The minibinder covered a patch of β-strands and neighbouring loops on a PilZ domain-containing protein from Spirochaetia, a surface that mixes hydrophobic and charged side chains. Every complex described here was modelled, so the binding outcomes are predictions and not measurements.

Target sequence: MSQEQRKHPRFPFKRTLTIFAESPQLRKTIEYDATGINLSRGGILLESRADFAEGTRCTLTFHDSQEEKVTRTGLIRRVEAAPGMQPSEAMLLYGIEFDETMSEDALKTMVGAPG

Starting binder, 94 residues: MAILVKIRDNYVLRLFEEKSDGTLRATEIALTKEQAKEFIKYAKKLQKSKGEADFVMKIGDYVIEIRADGKDKSAILKKGDDVIEVKGFEVYKQ

The two are predicted to dock like this:
């Protein structure tokens, strides 16, 4: 087990969501719109015009495939310019690690078809 | 508050509304370089104004208005029936 890397498969997750975190500039909690790219049990990759730094703790609010509100907390692990993204869009990619690993059933509900 | 920022080669106007729980809700509008230059010019003039003044700019389906009334500064964003009014406006350097 110690020699095996833990890796959660990632699935497309192209839904709008909200990211809440403390802004260092304004010293206040700010919510921004974001768009998902992919989702795993362990984290999410999303894009946003937000200005959060790596290491910032955040809260994500999205809706599952049944349109039920889901809230998750996590840590911003990476902030990168989007590859192939046009500069005029001012978008950044946020790699976020969840504080708690999502269950398999929860993940299926998030990425599955509305039922 | 409304804040115009430059992120690399892009200009974004951010309006921050304060929610009842103290959290800020951000609304973002991308501006062209020409629109940003015009906004900066008039924002600086209104910041120095001692009386009543305003400036209105159309950006696609949005209308941005900045106002000065003495020391009171505000910004208004309109799209159709949706209106956001925030207190204050600023321009940050890149």

Each variant carried replacements in the binder and was compared with the parent sequence, meaning the best design up to that point.

The first variant changed L to A at position 24 and K to N at position 93. Binder L24, in the third strand, lay against target K28 and I30 and made backbone hydrogen bonds with T29 and E31, while binder K93, in a loop, had no lasting contact. As a result of these replacements, predicted affinity decreased. No reliable pose emerged, possibly because alanine covers less hydrophobic surface than leucine.

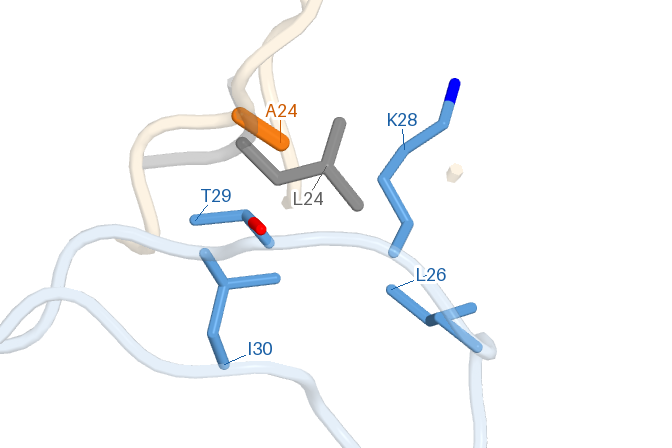
L to A at position 24 beside target L26, K28, T29 and I30, with the old side chain gray, the new one orange and target residues blue. In every panel, a dashed line is a polar contact in that particular model; the text counts only contacts that most of the models share.

Next came E to Q at position 28 and A to P at position 30, both in the third strand. Binder E28 rested on target Y32 and R49, and binder A30 grazed target S88. Modelled binding was essentially unaffected. The glutamine kept both contacts and the proline met target R49, with no net benefit, so the parent sequence stayed.

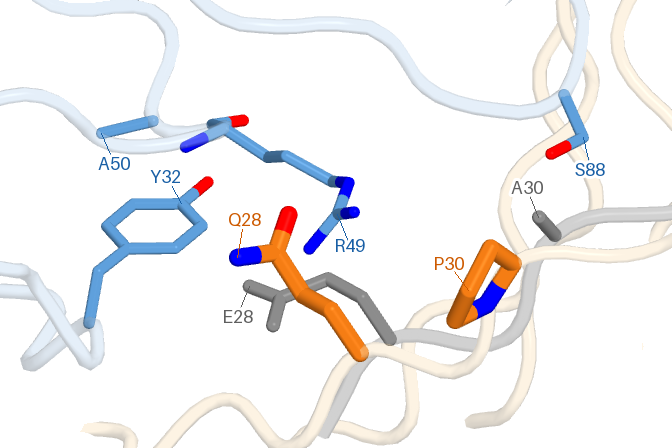
E to Q at position 28 and A to P at position 30, with target Y32, R49, A50 and S88.

Another variant combined E to D at position 18 with Y to A at position 92. Binder E18, in the second strand, formed a salt bridge with target K28, while the binder's loop residue Y92 made no stable contact. Predicted affinity went down, and the complex could not be modelled with confidence. Aspartate has a shorter reach, but losing the tyrosine could equally have been responsible.

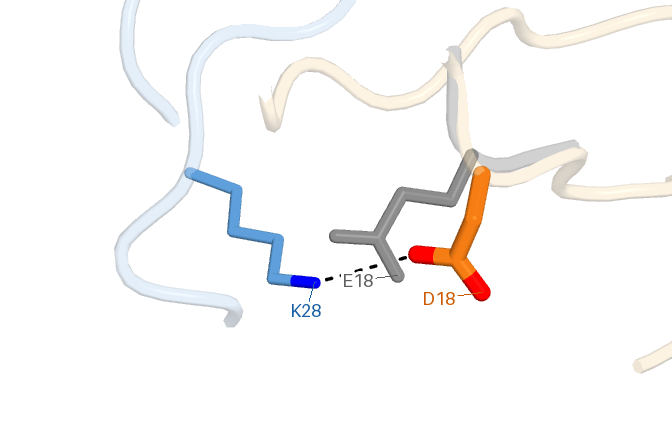
E to D at position 18, with target K28.

L to A at position 24 was then paired with E to T at position 65. The leucine sat on target K28 and I30, and the glutamate, in the fifth strand, had no regular partner on the target. The calculation suggested poorer binding and gave no dependable pose. Two different pairings now cast suspicion on shortening binder L24, though neither isolated it.

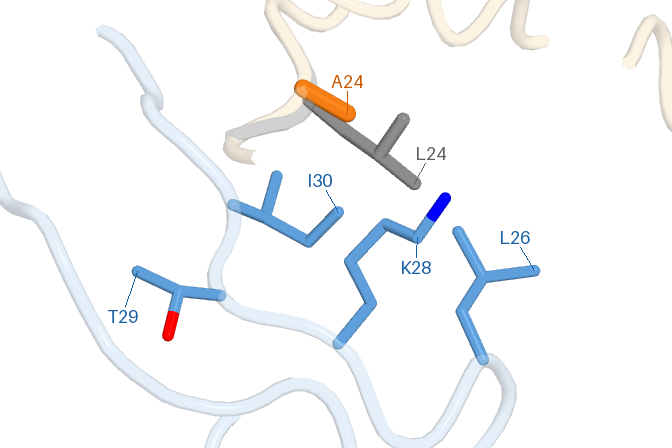
L to A at position 24, with target L26, K28, T29 and I30.

The following variant changed I to L at position 7 and L to G at position 24. Binder I7, in the first strand, had no lasting contact, whereas binder L24 covered target K28 and I30. For predicted binding, the pair was detrimental. The pose was again uncertain, perhaps because glycine offers no side chain to bury and makes a strand more flexible.

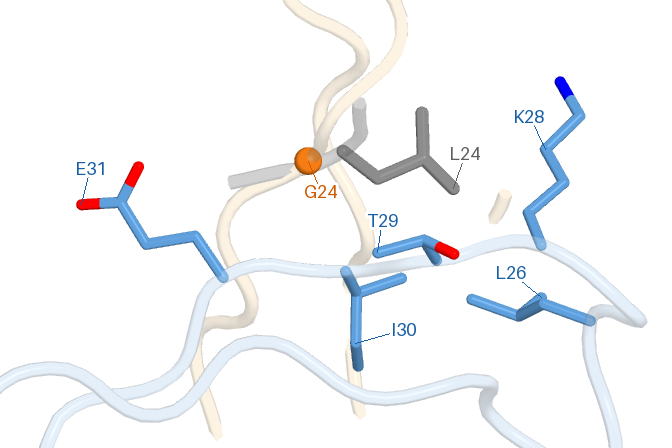
L to G at position 24, with target L26, K28, T29, I30 and E31.

In the second strand, R to E at position 14 was tried with F to V at position 16. Binder R14 formed a salt bridge with target D51 and a hydrogen bond to the backbone of target R49, and binder F16 lay on target L26 and I30. This sequence was predicted to bind far more tightly and became the parent sequence.

The valine kept both hydrophobic partners, while the glutamate only brushed target Y32. The binder shifted: its E28 gained a hydrogen bond to the backbone of target A50, and its T23 and L24 lost their contacts with target T29. Giving up the arginine's interactions may have allowed a better overall seating, although the two replacements were not separated.

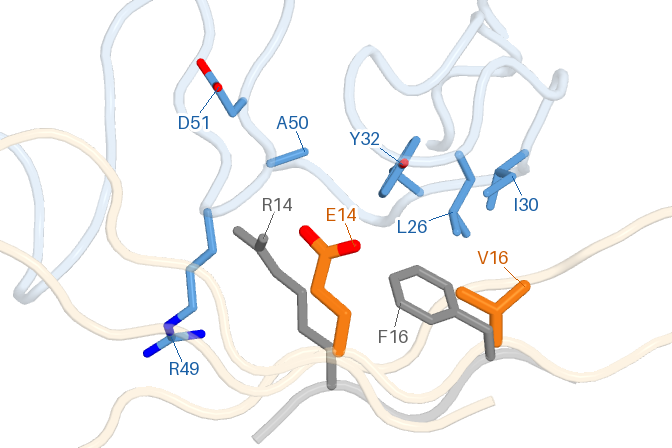
R to E at position 14 and F to V at position 16, with target L26, I30, Y32, R49, A50 and D51.

The next variant carried V to F at position 16 and Y to A at position 92. The valine touched target L26 and I30, and the tyrosine now grazed L26. With these replacements, predicted affinity fell sharply, and no credible pose remained. Both variants lacking binder Y92 had lost their pose, so it might support the binder's own structure.

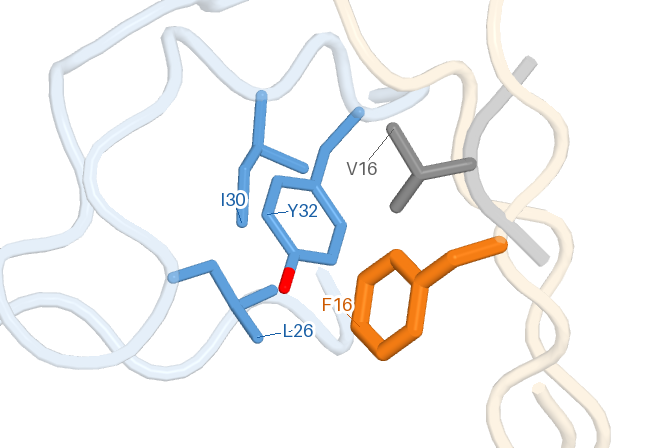
V to F at position 16, with target L26, I30 and Y32.

I to L at position 7 was then combined with L to V at position 15. Binder I7 now leaned on target D51, while binder L15, in the second strand, had no consistent contact. Modelled binding suffered. Neither new residue held a contact with the target, so leucine's different branching may have fitted poorly beside D51, or the valine may have altered the binder's internal packing.

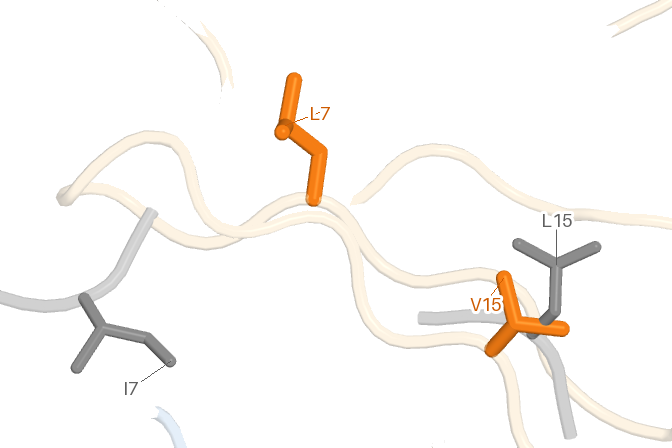
I to L at position 7 and L to V at position 15, with the old binder laid onto the new pose and no target residue near enough to draw.

Then came E to F at position 14 with L to Y at position 24. The glutamate skimmed target Y32, and the leucine lay on target K28 and I30 while pairing its backbone with E31. Predicted affinity dropped steeply, leaving no trustworthy pose. Either aromatic ring could have been too bulky for this interface.

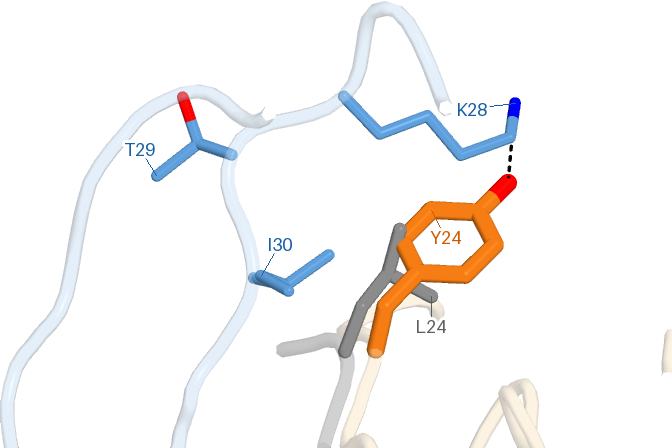
L to Y at position 24, with target K28, T29 and I30.

R to K at position 25 accompanied A to M at position 26 in the third strand. Binder R25 formed salt bridges with target E31 and D33, and binder A26 sat against target Y32 with a backbone hydrogen bond to E31. Modelling suggested much poorer binding and did not settle on a pose. Lysine may span two carboxylates less well than arginine, and methionine may crowd the paired strands.

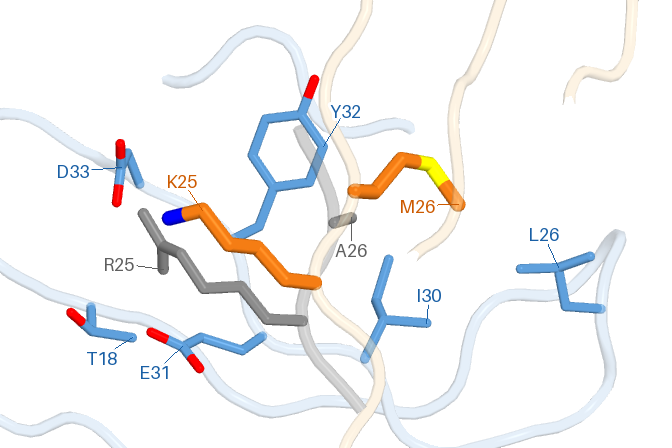
R to K at position 25 and A to M at position 26, with target I30, E31, Y32 and D33.

E to Q at position 28 was next tested alone. In this parent sequence, the glutamate touched target Y32, R49 and A50 and hydrogen-bonded to the A50 backbone. As far as predicted binding went, the replacement was beneficial, and it was carried forward. Glutamine kept Y32 and R49 but lost A50, so the contacts do not explain the gain. A neutral amide may be cheaper to bury in this pose, a benefit not seen when it accompanied proline in the starting design.

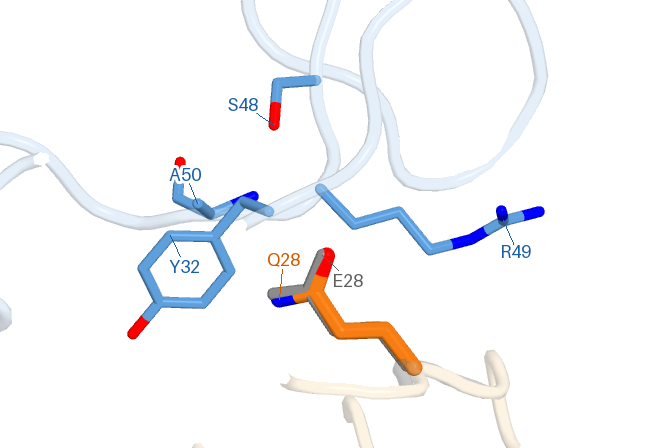
E to Q at position 28, with target Y32, S48, R49 and A50.

The next variant changed V to D at position 12 and L to G at position 24. Binder V12, in the second strand, rested on target R49, and binder L24 on target K28 and I30. This sequence was expected to bind more loosely.

The aspartate formed a salt bridge with target R49, and the glycine made backbone hydrogen bonds with target T29 and E31, but the leucine's packing was gone. As the pose moved, binder E14 and E18 gained polar contacts, while binder I7 and R8 left target D51 and L92, respectively. The new polar interactions apparently could not make up for the lost packing.

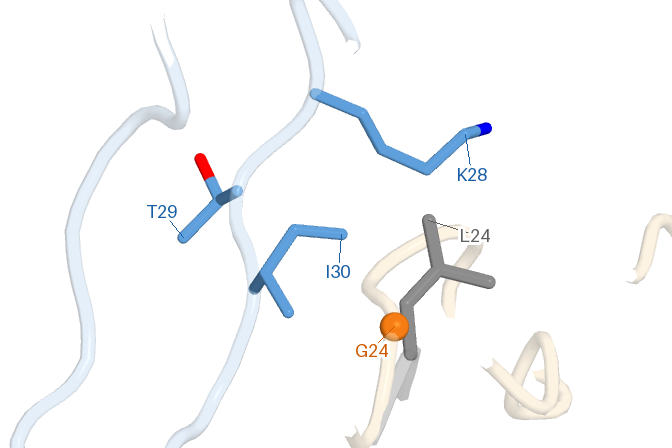
L to G at position 24, with target K28, T29 and I30.

V to F at position 16 was then made by itself, where the valine touched target I30. Predicted affinity held, and valine was retained. Phenylalanine reached target L26 as well, and contacts with target K28 and T29 returned elsewhere, without net gain. Either hydrophobic residue seemed acceptable here, which pointed to position 14 for the earlier large gain and position 92 for the sharp loss, although the parent sequences differed.

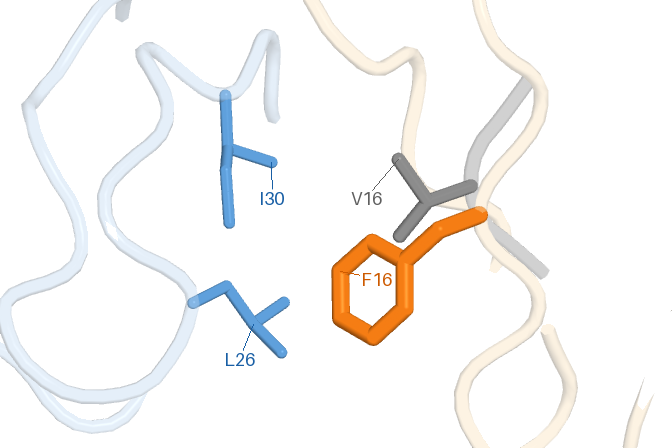
V to F at position 16, with target L26 and I30.

E to V at position 14 replaced a residue that only grazed target Y32. Modelled binding weakened. The valine made no lasting contact, though binder A30 now met target R49. The contacts say little about why, but this position may prefer a polar side chain.

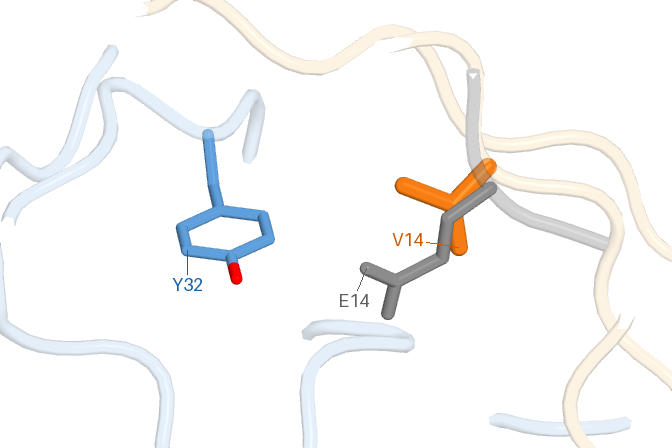
E to V at position 14, with target Y32.

I to V at position 29 was combined with A to P at position 30. The isoleucine had no regular target contact, and the alanine lightly touched target R49 and A90. Predicted affinity stayed about level, and the parent sequence was kept. The valine made no contact and the proline again rested on target R49, suggesting a tolerant end to the third strand.

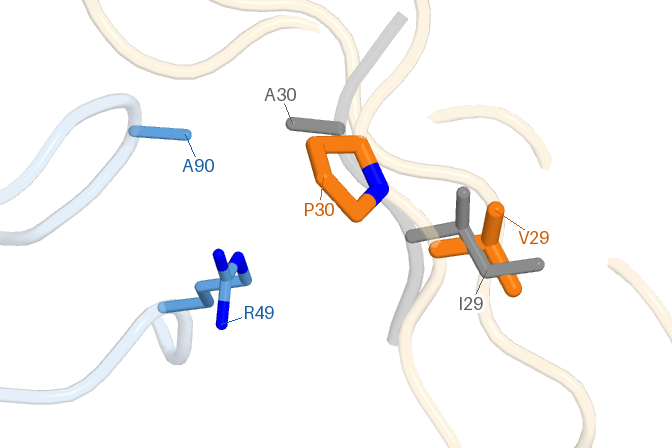
I to V at position 29 and A to P at position 30, with target R49 and A90.

Another variant changed L to M at position 24 and R to Y at position 25. The leucine covered target K28 and I30, and the arginine bridged target E31 and D33. The calculation suggested poorer binding. Methionine kept I30 and the backbone bond to E31 but lost K28. Tyrosine lay on both acidic residues and hydrogen-bonded to D33, yet could not form salt bridges. Either loss could have mattered.

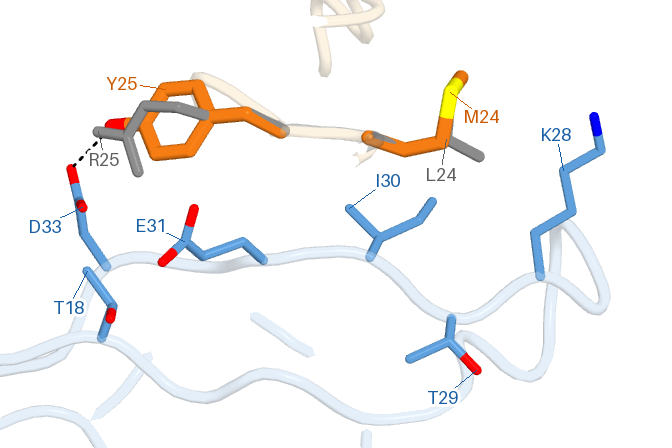
L to M at position 24 and R to Y at position 25, with target K28, I30, E31 and D33.

I to A at position 7 altered a residue lying against target D51 and L92. For predicted binding this was beneficial, and the variant became the parent sequence. Alanine kept D51 and gave up L92. A small side chain may sit more comfortably beside the charged aspartate than a bulky hydrophobic one.

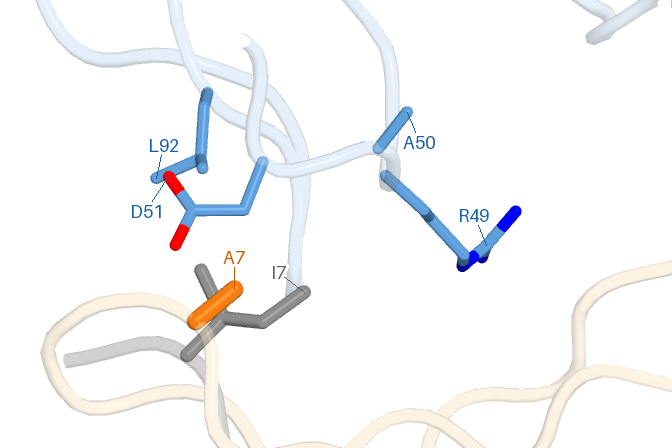
I to A at position 7, with target R49, A50, D51 and L92.

E to N at position 14 was then paired with E to D at position 18. Binder E14 brushed target Y32, and binder E18 had no stable contact in this parent sequence. The variant was predicted to bind more tightly, and both replacements were kept. Asparagine still only brushed Y32, aspartate had no lasting partner, and binder K19 lost its salt bridge with target E31. The contacts do not account for the gain, and neither replacement can be credited alone.

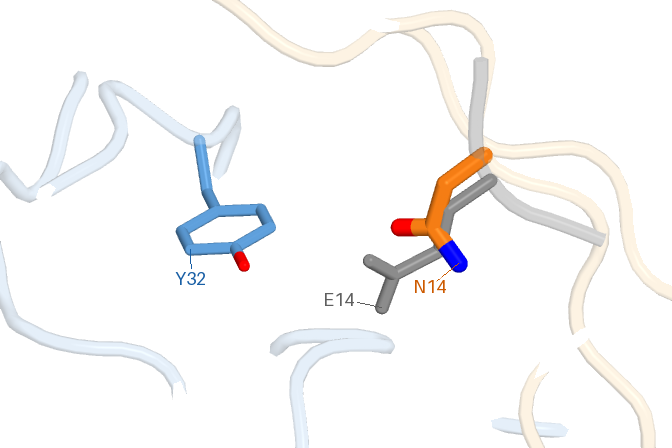
E to N at position 14, with target Y32.

That variant was the best overall, with a confidently modelled interface and far better predicted binding than the start. It differed from the start by carrying A7, N14, V16, D18 and Q28.

Final binder: MAILVKARDNYVLNLVEDKSDGTLRATQIALTKEQAKEFIKYAKKLQKSKGEADFVMKIGDYVIEIRADGKDKSAILKKGDDVIEVKGFEVYKQ

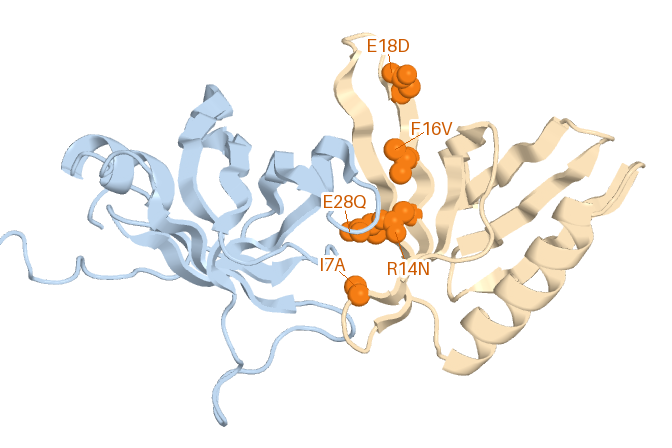
The final complex, with the target pale blue, the binder pale orange and side chains that differ from the start as orange spheres.

For this target, the predictions favored a binder strand paired with the backbone of target E31. Along that strand they favored leucine at position 24 over target K28 and I30, arginine at 25 between target E31 and D33, a small alanine at 26 against target Y32, and neutral glutamine at 28 on target Y32 and R49. Around this core they favored a small residue at position 7 beside target D51, a hydrophobic one at 16 on target I30, and a polar one such as asparagine at 14. Binder R8, which was never varied, added a salt bridge to target D51 and a hydrogen bond to target Y94, despite lying near the like charge of target R78.

The predictions disfavored hydrophobic residues at position 14 and every variant that replaced binder L24, R25, A26 or Y92, although those four were only ever changed alongside another residue. They also gave no support to adding salt bridges at the expense of packing or overall fit.